The target is the SCP2 domain-containing protein from Actinomycetes bacterium.

Target sequence: MAIPFSIPAPMVRVRRQVARVLSSPRTKSLLGRMRWLPPGPVIRILPWVFDPTAGGTSTGSLVIHVEGTGGGYWVLDVTATGAAVRRGDAAAFDAADCTLECDRDAWHRLVTGEITGMKGFMDGDVRLAGNFGLALRLDACFA

Starting minibinder sequence: MKKEEKKKKLKEVLKEYDIMKILMKEIMKIAKEEAKEDDEINLEELEAFFEFTLKQYKKEIEALQ

Here is the predicted structure of the unmutated complex.
């Protein structure tokens, strides 16, 4: 039983404001000081920073699996106009159109901008499989 | 049993709710500074977004009780 976390499509102005604040150096510095922060809260606000015009047009399910204490599975359901997030599990991971796996340290480094998704993938810190177009759309949220 | 699964999920969601409140308060402090130089930032709309997000957590919590 999962309750989706999604934004009504007409709130584009609010999304831009959230993205502008979250991408600022002040916010990245704050997140860098909160290394104790589990992934759930950040993942749950991803739909608010999701830009449907960036990163291409792929649609489907992207499952994020963060390993370690406080980790777990989250499903990001990506459409042409936005995204929604819900708690997932291993079954959702196996059924996903795209999967992203990392430990909490790598997740934190992605969120703070210490590494890009591409560098994390190339270095083996972030494991991606399936429809990489979905991964590109997610990566655009951290730009 | 569904009841025990609900109790476990409730503990997880309650912890996330508490953490989200802390994060939102800190982000609002940053937003106040960013708004001084960025006319596109409307603090009242941003606060409404955070209240909406907390309301969704409350709905999930109620559904698990």

All structures and binding outcomes described here are computed predictions, and none comes from a laboratory measurement.

## Variant 1: F49D

The binder mutation F49D underperforms in silico against the starting design, which remains the reference, meaning the best design so far. In the binder's second helix, F49 rests against a hydrophobic patch formed by target V14, V18 and W48. Aspartate keeps only the contact with W48. The likely cost is twofold: the two valines lose their aromatic cover, and a charge that prefers water is placed against a nonpolar surface.

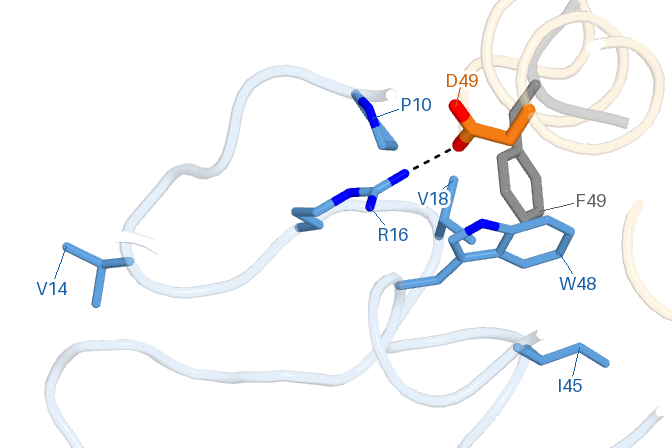
Binder F49D near target V14, V18, I45 and W48, with the old side chain in gray, the new one in orange and target residues in blue. Only one of the repeated predictions is pictured each time, with dashes for its possible hydrogen bonds; the description keeps to bonds found in a majority of the models.

## Variant 2: Y57L

With Y57L, the binder is about as likely to bind as the reference, by the model, and the mutation is not kept. Y57, in the second helix, lies against target F5 and R44, whereas leucine reaches only R44. Nearby, target F5 loses binder T53 but gains binder F52, a reshuffling that may make up for the missing ring.

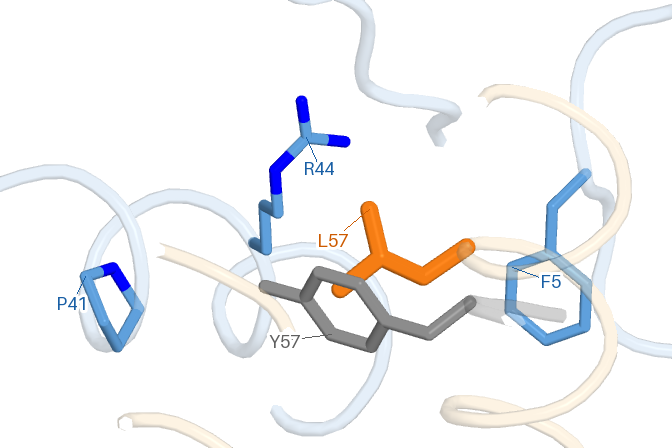
Binder Y57L with target F5, P41 and R44.

## Variant 3: E40D

E40D performs on a par with the reference in silico and is set aside. From the loop between the binder's helices, E40 forms a salt bridge with target R16 and leans on target R20. The shorter aspartate pairs with R20 instead. One arginine partner is exchanged for another, apparently an even trade.

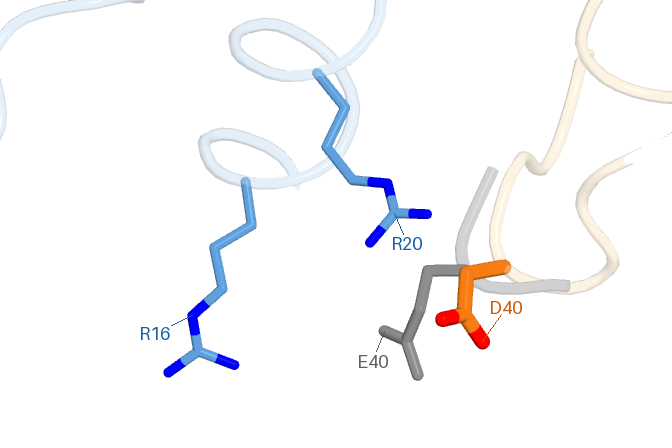
Binder E40D beside target R16 and R20.

## Variant 4: N42D

By the model, N42D leaves the likelihood of binding essentially unchanged, so the reference stands. This loop position makes a backbone hydrogen bond to target Q17 with either residue. A bond made through the main chain need not depend on the side chain, which probably explains why an acid can replace the amide.

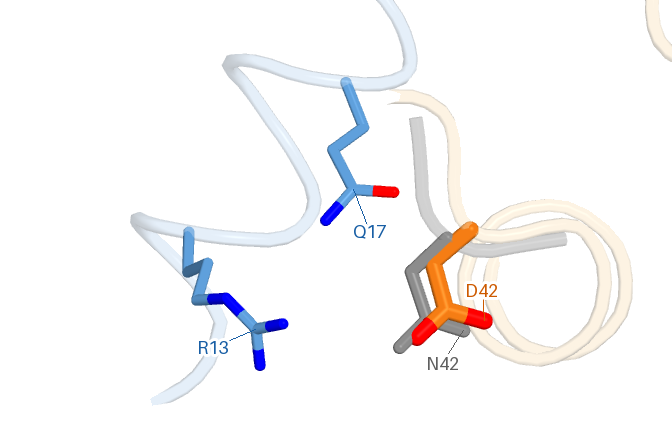
Binder N42D with target R13 and Q17.

## Variant 5: E16Q

E16Q makes the design less likely to bind, by the model, and is dropped. E16, in the first helix, sits against target G40 and P41 and forms salt bridges with target R44 and R87. Glutamine is nearly the same size but neutral, and in place of those contacts it makes a hydrogen bond to the backbone of target G70. Binder M20, L23 and Y57 also lose packing contacts. The negative charge seems to help seat this part of the binder.

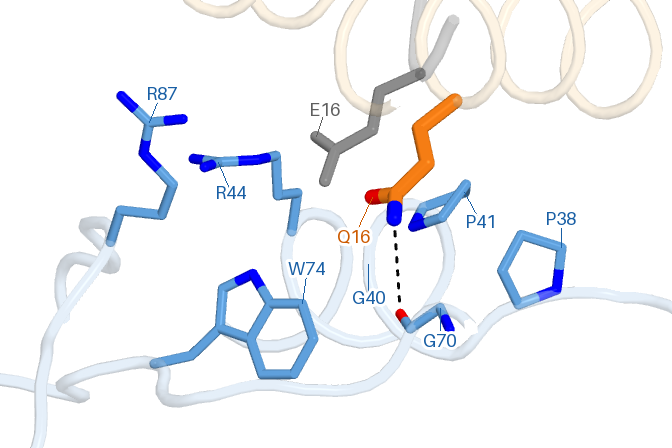
Binder E16Q among target G40, P41, R44, G70 and R87.

## Variant 6: E26A

E26A outperforms the starting design in silico and becomes the new reference, so later variants carry it. Both glutamate and alanine at this first-helix position touch target L30. The only contact that changes is the one between binder E33 and target R26, which disappears, so the contacts do not explain the gain. Plausibly, a small nonpolar side chain is a better neighbor for leucine than a charged one, and alanine also favors a helix.

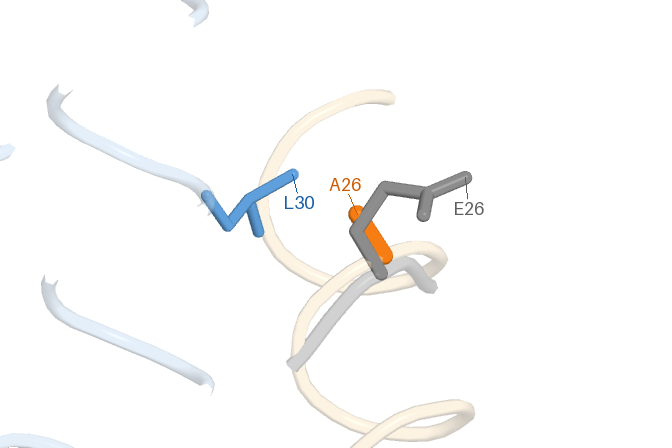
Binder E26A next to target L30.

## Variant 7: E60A

Against the new reference, E60A underperforms in silico and is discarded. Near the end of the second helix, E60 touches target I3 and forms a salt bridge with target R44. Alanine gives up both and meets target F5 instead. New packing appears elsewhere, including binder I22 on target W36 and binder M24 on target W48, but it does not seem to repay the loss. As with binder E16, removing an acid that faces R44 appears costly.

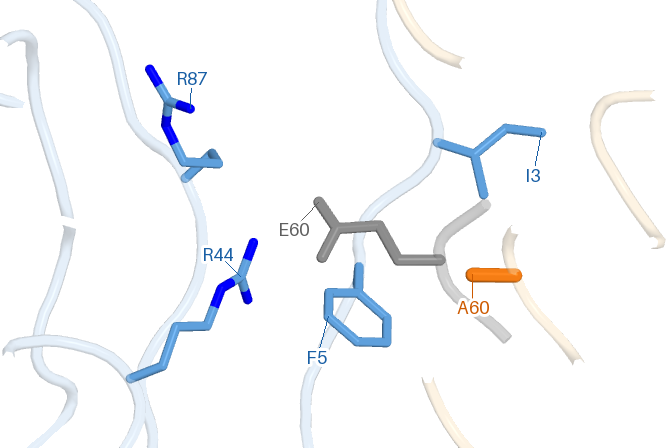
Binder E60A with target I3, F5, R44 and R87.

## Variant 8: I41V

I41V makes no appreciable difference in silico, and isoleucine stays. In the reference, this loop residue only grazes target Q17, R20 and V21. Valine, one carbon smaller, still brushes Q17 and V21. With such light contact, there is probably little to lose by trimming the side chain.

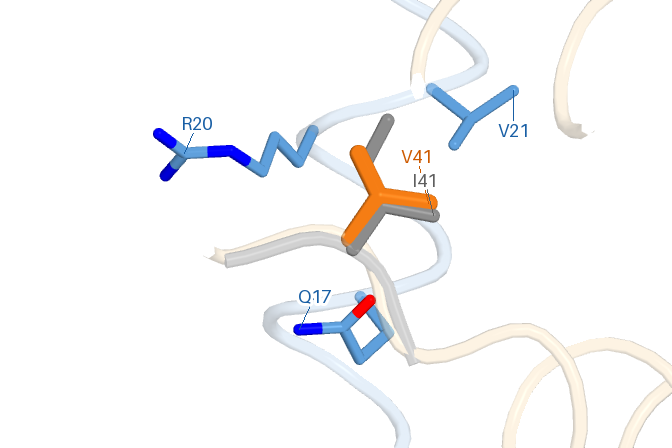
Binder I41V near target Q17, R20 and V21.

## Variant 9: Q56E

The Q56E variant is less likely to bind than the reference, by the model, and is not carried forward. Q56, in the second helix, lies against target F5 and makes a hydrogen bond to the backbone of target P4. Glutamate keeps the packing but loses the bond, which makes chemical sense: an amide can donate a hydrogen to a backbone carbonyl, while a charged carboxylate cannot. Binder Y57 and E60 also lose touch with target F5 and I3, respectively, suggesting a looser fit along the target's N-terminal loop.

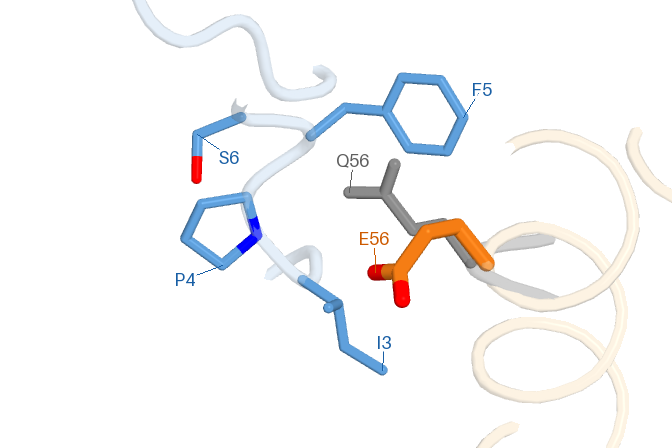
Binder Q56E alongside target I3, P4, F5 and S6.

## Variant 10: F52L

F52L underperforms in silico, so the reference keeps its phenylalanine. From the second helix, the F52 ring spans target P8, M11 and W48, while leucine reaches only M11. The hydrogen bond from binder Q56 also shifts from the backbone of target P4 to that of S6. Being hydrophobic is apparently not enough here, and the breadth of the ring is probably what matters.

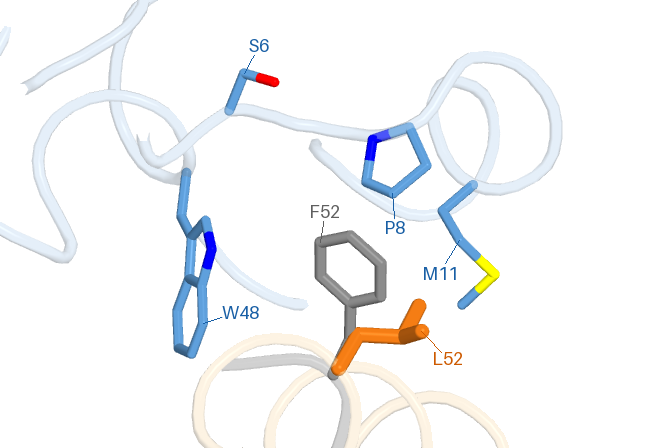
Binder F52L with target S6, P8, M11 and W48.

## Variant 11: E16Q with E26A

Made this time in the reference that carries E26A, E16Q is far less likely to bind, by the model, and is again dropped. The salt bridges from E16 to target R44 and R87 and its packing against target G40 and P41 all fade to glancing contact. Farther away, binder E34 and Q56 lose their hydrogen bonds to target S24 and P4. Seeing a loss in both backgrounds strengthens the case for the charge, though the contacts do not clearly explain why this loss is larger.

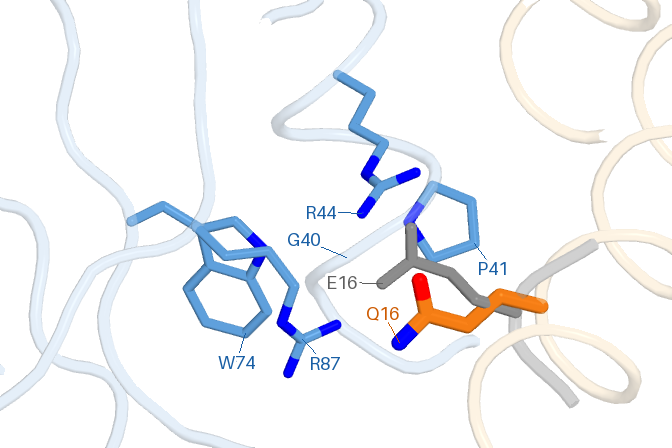
Binder E16Q in the E26A background, with target G40, P41, R44 and R87.

## Variant 12: E16H

E16H underperforms the reference by a wide margin in silico and is rejected. Histidine still rests on target P41, but it loses target G40 and the salt bridges to both arginines. Its ring is mostly neutral and sometimes positive, so it offers no counter-charge to target R44 or R87. Polarity alone does not seem to replace the acid.

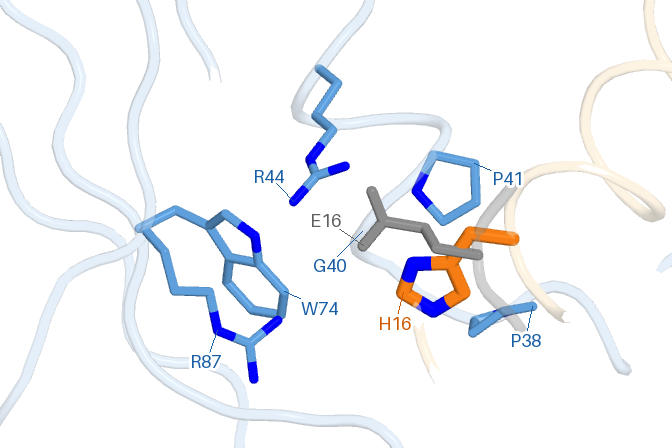
Binder E16H among target G40, P41, R44 and R87.

## Variant 13: D38E

The model finds D38E about as likely to bind as the reference, which stays as it is. In the binder's loop, D38 forms a salt bridge with target R20, whereas the longer glutamate hardly reaches that residue. Not every salt bridge carries the same weight. This one may add little because water competes well for charges on a loop.

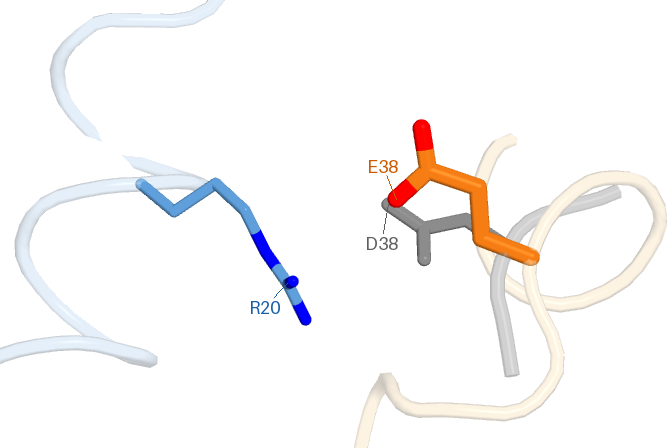
Binder D38E beside target R20.

## Variant 14: E45A

With E45A, the design is more likely to bind, by the model, and the reference now carries both E26A and E45A. Early in the second helix, E45 forms a salt bridge with target R13 and touches target V14 and Q17. Alanine keeps only V14. Elsewhere, binder I27 gains target T27, binder N42 changes how it hydrogen bonds to Q17, and binder E34 loses its salt bridge with target R26.

These mixed changes give no clear reason for the gain. One possibility is that a small, helix-favoring residue beside the nonpolar V14 is worth more than the bridge to R13.

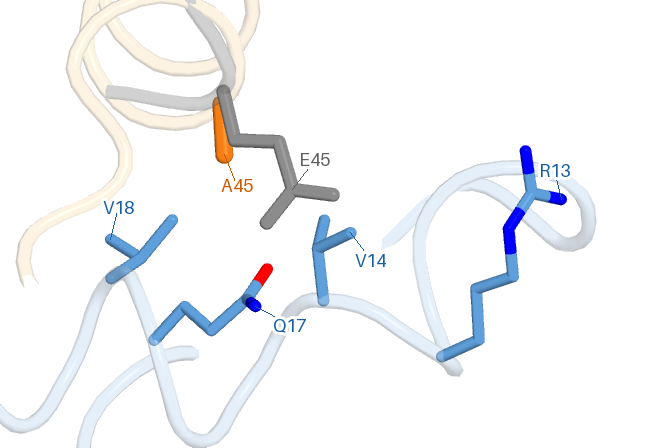
Binder E45A with target R13, V14, Q17 and V18.

## Variant 15: E16A

In silico, E16A greatly underperforms the updated reference and is not kept. In this reference, E16 packs against target G40 and P41 and pairs with target R44. Alanine retains just a faint contact with P41. Binder Y57 gains a contact with R44, but it supplies no negative charge. Glutamine, histidine and alanine differ widely in shape, so their shared lack of that charge is the simplest explanation for their results.

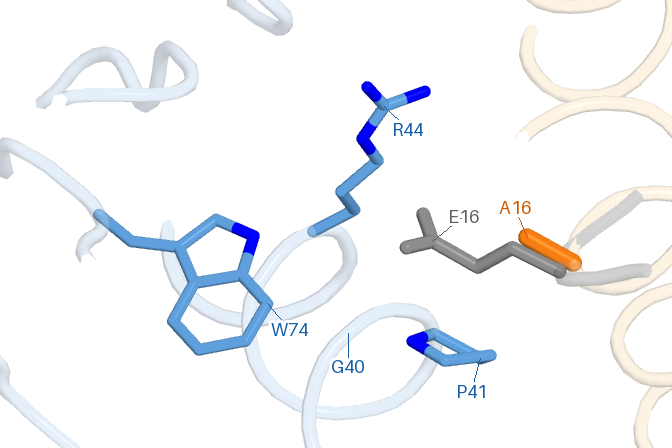
Binder E16A near target G40, P41, R44 and W74.

## Variant 16: E40G

E40G comes out level with the reference in silico and is not adopted. Here E40 both leans on target R20 and forms a salt bridge with it. Glycine has no side chain, yet it makes a backbone hydrogen bond to the same arginine, while binder A31 loses contact with target V21. Together with E40D, this suggests that the interface depends little on this loop side chain.

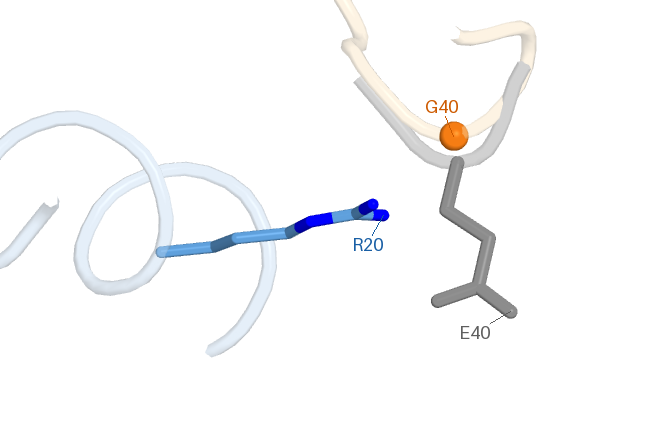
Binder E40G next to target R20.

## Variant 17: M20L

M20L is neither clearly more nor less likely to bind, by the model, so methionine remains. M20, in the first helix, nestles against target P41 and I45, while the branched leucine makes no consistent contact with the target. The contacts do not explain why this loss is tolerated.

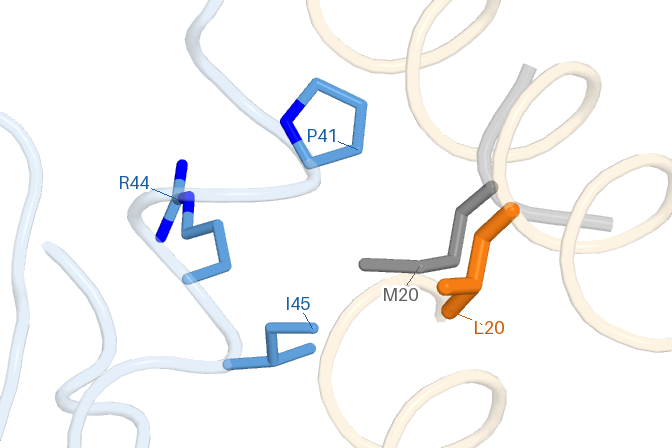
Binder M20L with target P41, R44 and I45.

## Variant 18: K9W

K9W roughly matches the reference in silico and is left out. K9, in the first helix, places a positive charge close to the positive target R87. Tryptophan removes that repulsion and packs against target A2 and R87. Binder E12 and E16 gain salt bridges to R87, but binder E60 loses its own, and binder K59 loses target I3. The gains and losses may simply cancel.

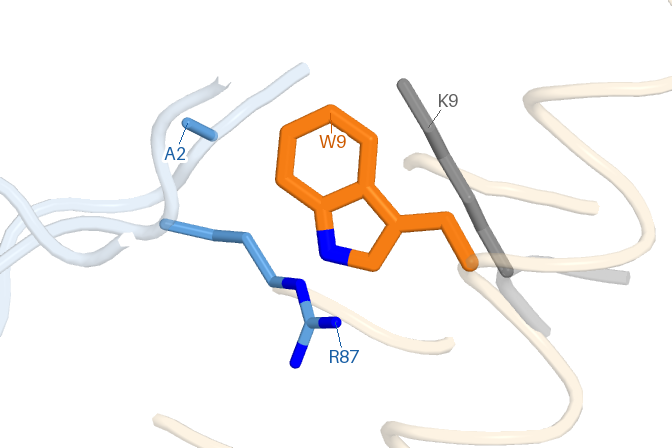
Binder K9W beside target A2 and R87.

## The resulting design

The best design carries E26A and E45A, and by the model it is far more likely to bind than the starting design. Its interface is predicted with confidence.

Final sequence: MKKEEKKKKLKEVLKEYDIMKILMKAIMKIAKEEAKEDDEINLEALEAFFEFTLKQYKKEIEALQ

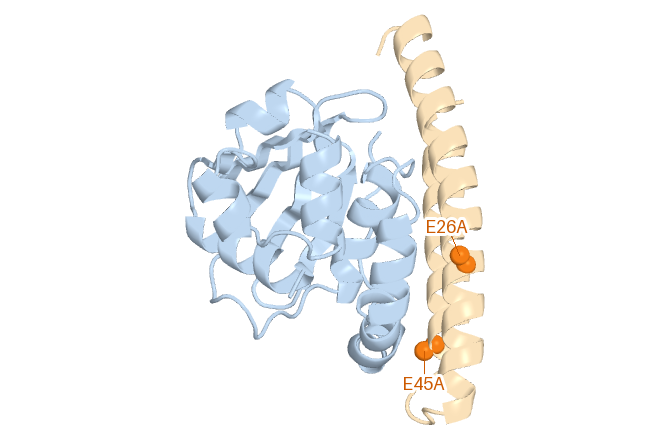
The whole final complex, with the target in pale blue, the binder in pale orange and the side chains changed by E26A and E45A as orange spheres.

## What this target wants from a binder

Most clearly, the predictions favor acidic side chains facing target R44 and R87. Binder E16 is the most sensitive position tested, and binder E60 supports the same basic patch. They also favor aromatic rings at binder positions 49 and 52, covering the hydrophobic surface around target P8, M11, V18 and W48, and a hydrogen bond donor such as glutamine at binder position 56 for the backbone of target P4. Binder I19, L23, I27 and I30 add nonpolar packing in the modelled complex, although no variant tests them.

At binder positions 26 and 45, beside target L30 and V14, the predictions prefer alanine to glutamate. The binder's loop positions 38, 40, 41 and 42 tolerate the mutations tried, as do positions 9, 20 and 57.

The changes to avoid, by the model, are removing the charge at binder position 16 or 60, putting an acid at 49 or 56, and replacing the ring at 52 with a smaller aliphatic side chain.